The target is chorismate mutase from Halobacteria.

Target sequence: MTPDTDANADTDTDADTDTAVNTESKVDGGIVTTESDSLESLRKEIKSIDRELVELIARRTYVADSIAQVKSEQGLPTTDEGQEARVMERAGINAEQFDVDANLVKAVFRLLIELNKVEQRQNR

Starting minibinder: QRFRRFSPEEEREWRKRYRQGLLALIAGFLISVRSASSFEELRERLRAVAREAAGDNEDLRELFLKAVDNHIEWLKKNGGESIFNLQ

Folding the sequences together gives this model.
Amino acid sequence: MTPDTDANADTDTDADTDTAVNTESKVDGGIVTTESDSLESLRKEIKSIDRELVELIARRTYVADSIAQVKSEQGLPTTDEGQEARVMERAGINAEQFDVDANLVKAVFRLLIELNKVEQRQNR
Amino acid sequence: QRFRRFSPEEEREWRKRYRQGLLALIAGFLISVRSASSFEELRERLRAVAREAAGDNEDLRELFLKAVDNHIEWLKKNGGESIFNLQ
Repeated sequence: MTPDTDANADTDTDADTDTAVNTESKVDGGIVTTESDSLESLRKEIKSIDRELVELIARRTYVADSIAQVKSEQGLPTTDEGQEARVMERAGINAEQFDVDANLVKAVFRLLIELNKVEQRQNR
Repeated sequence: QRFRRFSPEEEREWRKRYRQGLLALIAGFLISVRSASSFEELRERLRAVAREAAGDNEDLRELFLKAVDNHIEWLKKNGGESIFNLQ
């Protein structure tokens, strides 16, 4: 896993590319424990969280695809209303656990369910 | 039940476009729900995302549009207007 995938060279500034060779300044920031280091660390964490959100959505899609394949191999029906209800119930419980609007979270998971049906209709 | 046969390349391209469209529709919903004032406005915004995501694949486009419409009908029956920025 390499975070430095060949991004388009048209990026305007490389200050955040984090190449140690290019940041060879006389200021020794590695020892400094200032508030600036804390802010930079938090900004890096937000970028990581944003990436993880995208990765989780993509991975969930991949897992749903794998589930559809297993169901096809086992001769199971593509629609499973009982499983859909369980997904919606867990979405509500998780929303309450994280103090997020349950109706909004359920709306998101219902869209995922409807989109999974698109895949299942194409996948046999 | 499906009777079409895909080549391995056609199936891979379809799945790639499907996954990209799924991400676009989830993002589109999250963005649009904050600014839409009605289920029909939300529907039209999501349908526009669906058309762009499917590109030239007409079968996928119609399936995405149906998924959007089904989602909106579900929201009208179950979600209530509390999901909009009208609150």

All structures and binding changes described here are computer predictions, not lab measurements.

The first trial, L63Q/I83S, scores above the starting design. On the binder's third helix, Q63 keeps the leucine's contact with target V118 and also reaches R121. On the fourth helix, S83 stays against target N103 and adds a hydrogen bond to it. Both new side chains are polar and meet polar partners, which may explain the gain, though binder L30 and F84 also pick up hydrophobic contacts. This variant becomes the reference, the best design so far, on which the next trial is built.

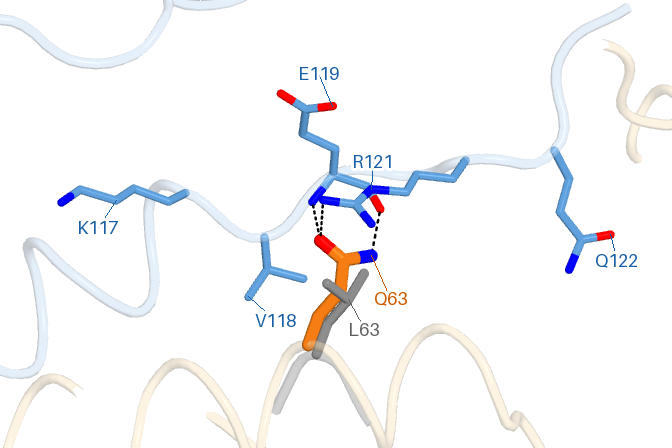
L63Q near target V118 and R121, with the old side chain in gray, the new one in orange and target residues in blue. Dashes in these pictures mark polar contacts in a single prediction; the text goes by what most predictions agree on, which may be fewer bonds.

With F3Y/E11Q/L22Q/L23I, computed binding goes down. Binder position 3, in the opening loop, loses its contact with target Q122, and on the first helix I23 only grazes target I57, where leucine had packed. Binder Q22 stays against target L112 and L115 and adds a hydrogen bond to T61, while position 11 has no stable contact before or after. The lost packing could be responsible, but the four effects can't be separated. None of the mutations is kept.

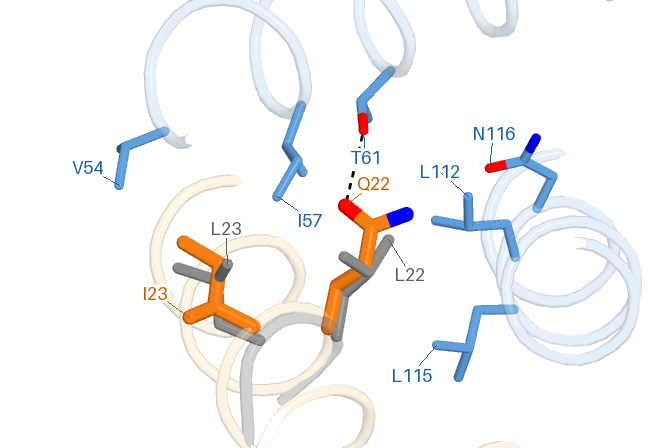
L22Q and L23I with target I57, T61, L112 and L115.

L25A/F29Y/Q63E comes out far behind in the prediction and is dropped. The binder can no longer be placed reliably, so only the old contacts offer clues. Alanine would remove most of the side chain that meets target L115. Tyrosine would bring a hydroxyl into the hydrophobic patch of target L104, A107 and V108, and glutamate would put a charge beside target V118, albeit near the positive R121.

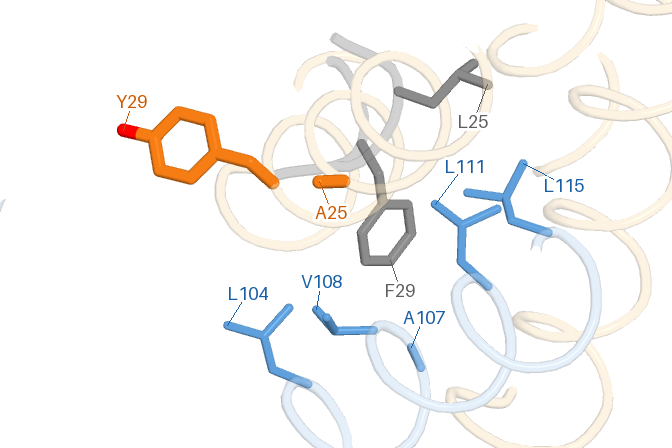
F29Y and L25A laid onto the reference pose, with target L104, A107, V108 and L115.

L22Q/G80M is predicted to bind more tightly. G80, on the binder's fourth helix, had no lasting contact, whereas methionine is long enough to lie against target N103. Binder Q22 keeps target L115 but lets go of L112, and binder R19 gains a salt bridge to target D65. L22Q has now appeared in both a loss and a gain, so glutamine seems tolerable here without being clearly helpful. Both mutations enter the reference.

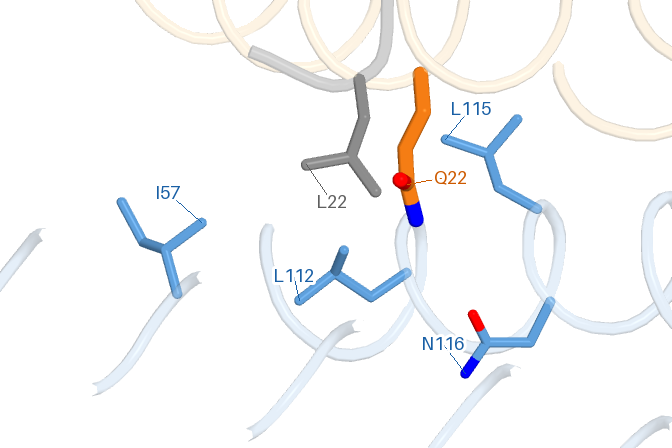
L22Q among target I57, L112, L115 and N116.

The next trial, N70R/H71T, scores below the reference and is set aside. On the third helix, binder H71 had hydrogen-bonded to the backbone of target A107 while resting against R110 and L111. The shorter threonine keeps only L111. Binder R70 gives up asparagine's hydrogen bond to target E114 and brings a positive charge close to target K117. Either the missing hydrogen bonds or the repulsion could account for the drop.

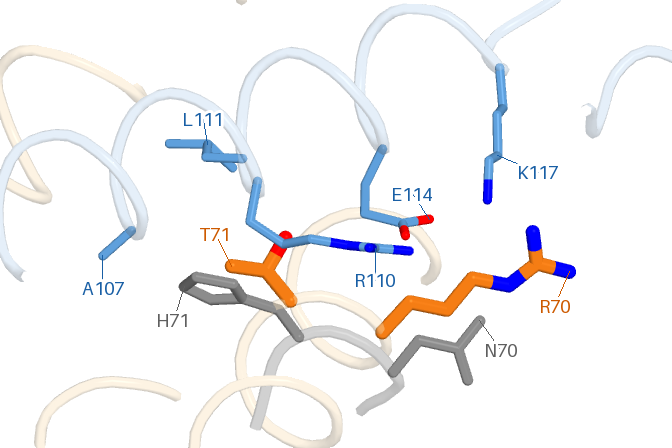
H71T and N70R with target A107, R110, L111, E114 and K117.

For F6T/L25F/F64I/W74Y, computed binding falls sharply, and no trustworthy complex emerges. Binder F6 had only brushed target Q122, but the others were well engaged: L25 with target L115, F64 with L115 and V118, and W74 with M88 and R110. Resizing three packed side chains together may spoil the fit, even though each remains largely hydrophobic. The reference is unchanged.

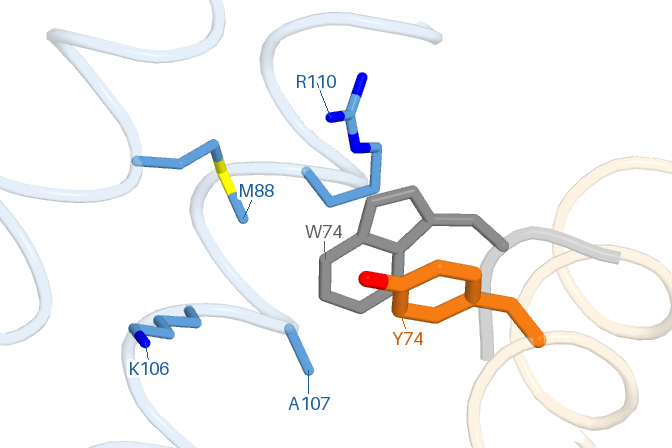
W74Y with target M88, K106, A107 and R110.

F3Y/H71T is predicted to bind more weakly and is not kept. Binder Y3 makes just a glancing contact with target R121, where phenylalanine had no steady partner. T71 again loses the hydrogen bond to target A107 and the contact with R110. Since binder N70 is untouched this time, suspicion shifts toward the missing histidine.

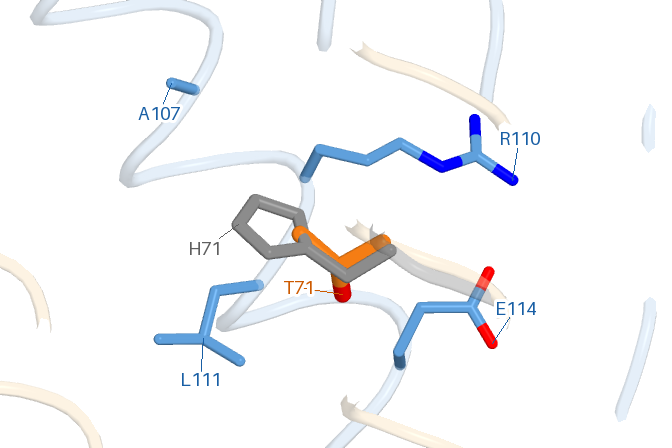
H71T beside target A107, R110 and L111.

S82N/S83I leaves computed binding about where it was. Binder N82 hydrogen-bonds to target D101 and N103, where serine had no stable contact, while I83 still touches N103 but cannot hydrogen-bond through its side chain. The binder also shifts, gaining contacts through F29, M80 and L86 as its F84 leaves target L104 and A107. The gains and losses appear to cancel, and the reference stays as it is.

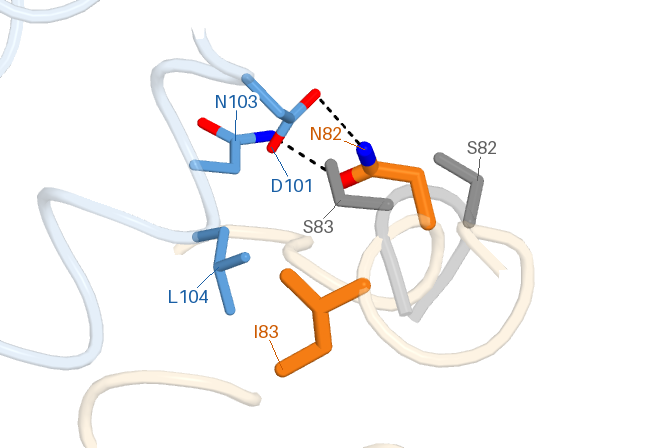
S83I and S82N with target D101, N103 and L104, the old binder laid onto the new pose.

L30F/F84M scores far below the reference and is discarded. Binder F30 meets target V108, as the leucine did. At position 84, phenylalanine had lain against target N103, L104 and A107, and methionine holds none of them. That loss may matter, but F84 shed some of those contacts in the previous trial at no net cost, so the extra bulk at position 30 is also a suspect.

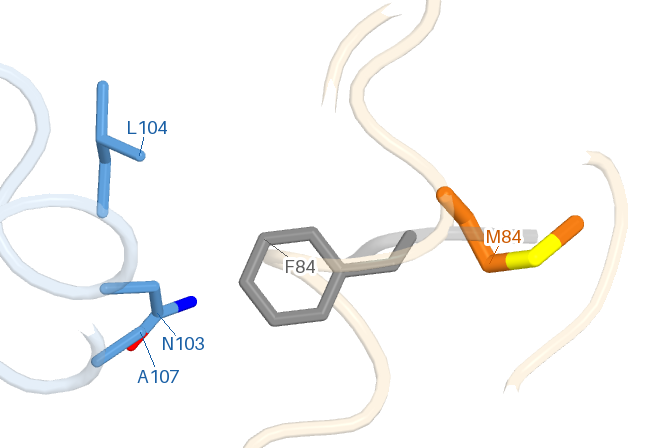
F84M with target N103, L104 and A107.

The pair F3Y/W74F comes out behind in the prediction. Binder F74 sits against target M88 and R110 just as tryptophan did, and Y3 gains a contact with target R124. Nothing obvious is lost, so the contacts don't explain this result. The reference stands.

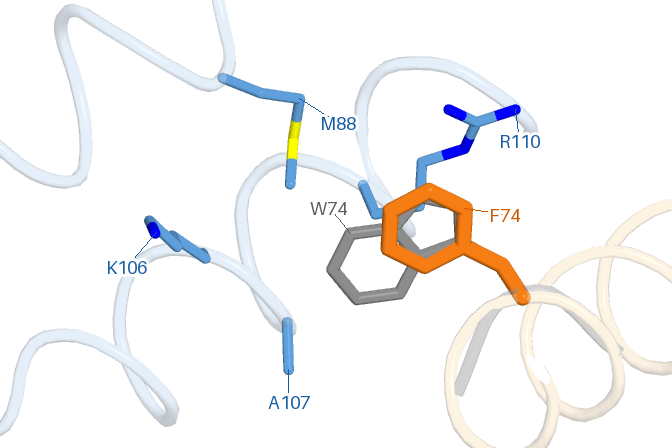
W74F with target M88, K106, A107 and R110.

L60E/L75F is predicted to bind much more weakly, with no dependable placement on the target. Both positions lie on the binder's third helix, where L60 had skimmed target V118 and L75 had rested on target A107. A phenyl ring may be too large for the space against that alanine, and glutamate may be unwelcome in a spot that suited leucine. Neither mutation is retained.

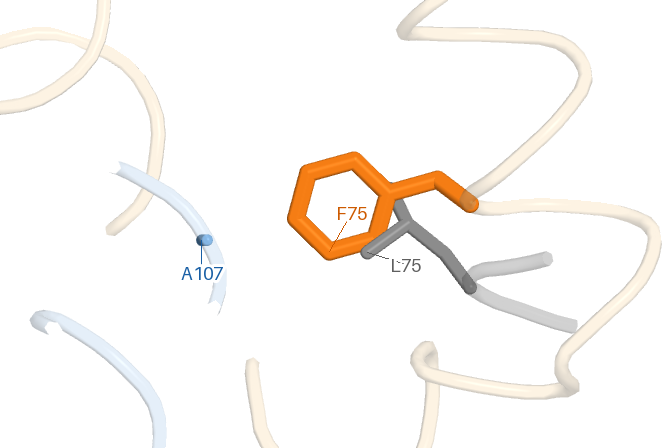
L75F beside target A107.

With E11Q/L23P/I26V/S83I, computed binding goes up. Binder L23 had no steady contact in the reference, but P23 nestles against target V54 and I57. Binder V26 keeps target L112 and trades L111 and L115 for I57. These compact hydrophobic side chains may let the first helix settle against the target helix bearing V54 and I57, even though proline usually strains a helix. Meanwhile, binder Q11 loses a faint touch on target Q122 and N123, and I83 gives up the hydrogen bond to target N103. All four mutations carry forward, with the credit unassigned.

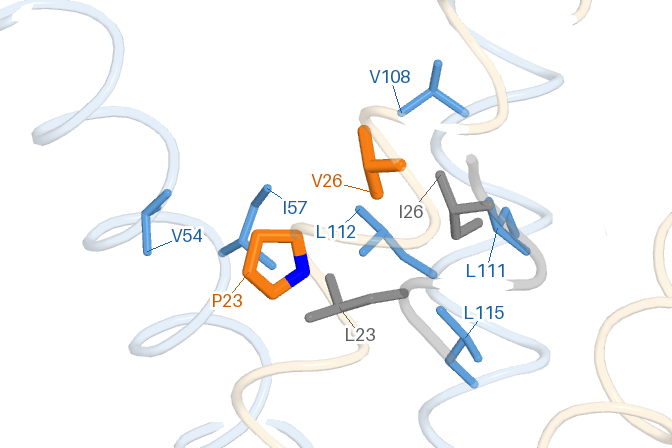
I26V and L23P with target V54, I57, L111, L112 and L115.

F3Y/E44A/H71T scores below the new reference and is dropped. Binder F3 had packed against target Q122 and made a backbone hydrogen bond to it, but tyrosine hardly reaches it. Position 44, on the binder's second helix, has no lasting target partner either way. T71 keeps target R110 and L111 this time, yet still lacks the hydrogen bond to A107. Every variant with H71T has fallen behind, which suggests that bond matters, though every variant with F3Y has too.

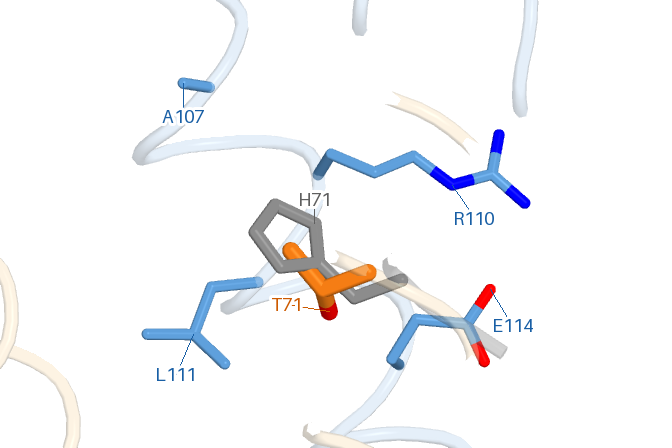
H71T with target A107, R110, L111 and E114.

W74F/S82N/N85D comes out ahead in the prediction, and all three mutations join the reference. Binder F74 preserves the contacts with target M88 and R110. Where S82 had hydrogen-bonded only to target N103, the longer asparagine, whose amide can both donate and accept, bonds to D101 as well. Binder position 85 makes no stable contact in either form. The added bond is a plausible contributor, but S82N was earlier part of a tie and W74F part of a loss, so the benefit may depend on the surrounding mutations.

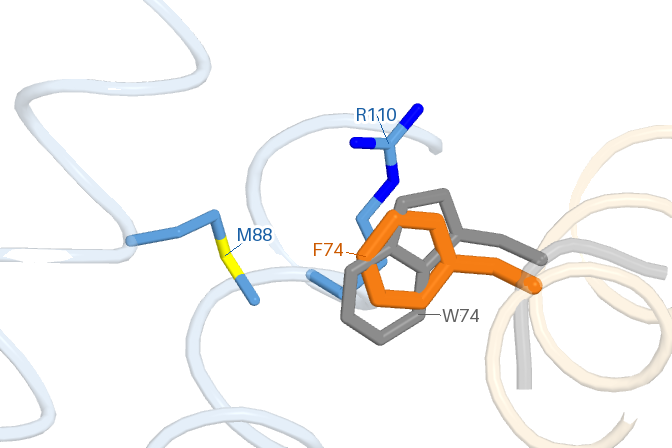
W74F with target M88 and R110.

For Q22D/L25I/F74L/M80N, computed binding drops steeply, and the modelled complex is too uncertain to read. Binder Q22 had hydrogen-bonded to target T61 while lying against I57 and L115, hydrophobic neighbors that would probably suit a charged aspartate poorly. Isoleucine changes the shape facing target L115, leucine removes the ring against M88 and R110, and asparagine is unlikely to match methionine's reach across N103, K106 and A107. Any of these could contribute, and none is kept.

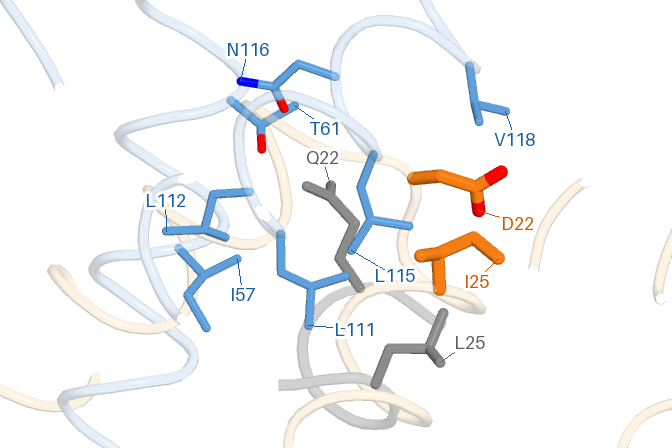
Q22D and L25I laid onto the reference pose, with target I57, T61, L112 and L115.

F6L/A27L scores far below the reference and is also discarded. Binder position 6, in the opening loop, has no stable contact before or after. On the first helix, L27 reaches target I57, which alanine did not, while binder P23 loses target V54. The larger side chain may wedge the helices apart. Even new salt bridges, from binder R15 and R19 to target E119 and D65, do not rescue the prediction.

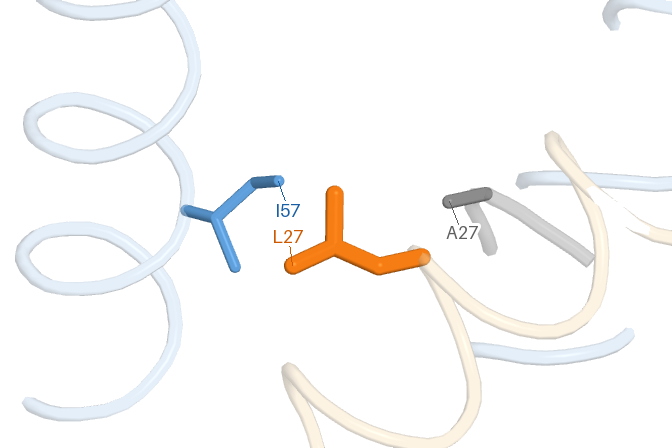
A27L beside target I57.

The best design overall is the one produced by W74F/S82N/N85D. It also carries E11Q, L22Q, L23P, I26V, L63Q and G80M, with position 83 back at its original isoleucine. Its interface is modelled with confidence, and it scores far above the starting design.

Final minibinder: QRFRRFSPEEQREWRKRYRQGQPALVAGFLISVRSASSFEELRERLRAVAREAAGDNEDLREQFLKAVDNHIEFLKKNGMENIFDLQ

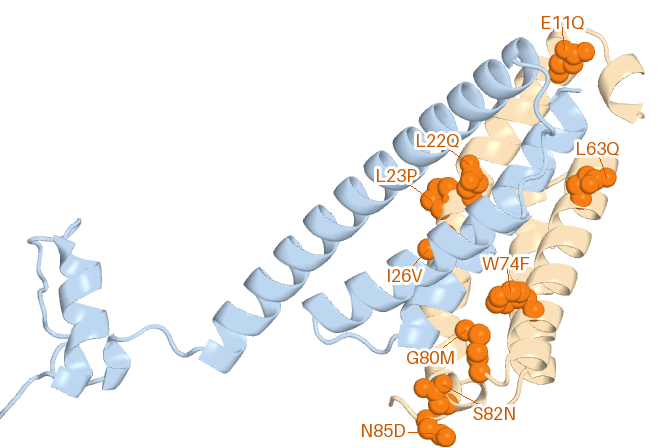
The final complex, with the target in pale blue, the binder in pale orange and the side chains that differ from the start as orange spheres.

Against this target, the predictions favor a binder that covers the hydrophobic helical face running from L104 to V118. The binder's first helix does this with aromatic side chains at W14, Y18 and F29 and aliphatic ones at L25 and V26. Its third helix adds F64 against target L115, L75 against A107, and a ring at position 74, tryptophan or phenylalanine, against M88 and R110. Near target V54 and I57, compact side chains appear to fit best, as with binder P23, V26 and A27.

The favored polar contacts come largely from uncharged side chains: binder H71 to the backbone of target A107, Q22 to T61, Q63 to R121, and N82 to D101 and N103. Beside them, the long binder M80 spreads over target N103, K106 and A107.

The predictions lean against acidic residues at binder positions 22, 60 and 63, extra bulk at 27, 30 and 75, tyrosine at 3, 29 and 74, arginine at 70, and replacing L25, H71 or F84. Each of these was tried only alongside other mutations, so they are cautions rather than firm rules.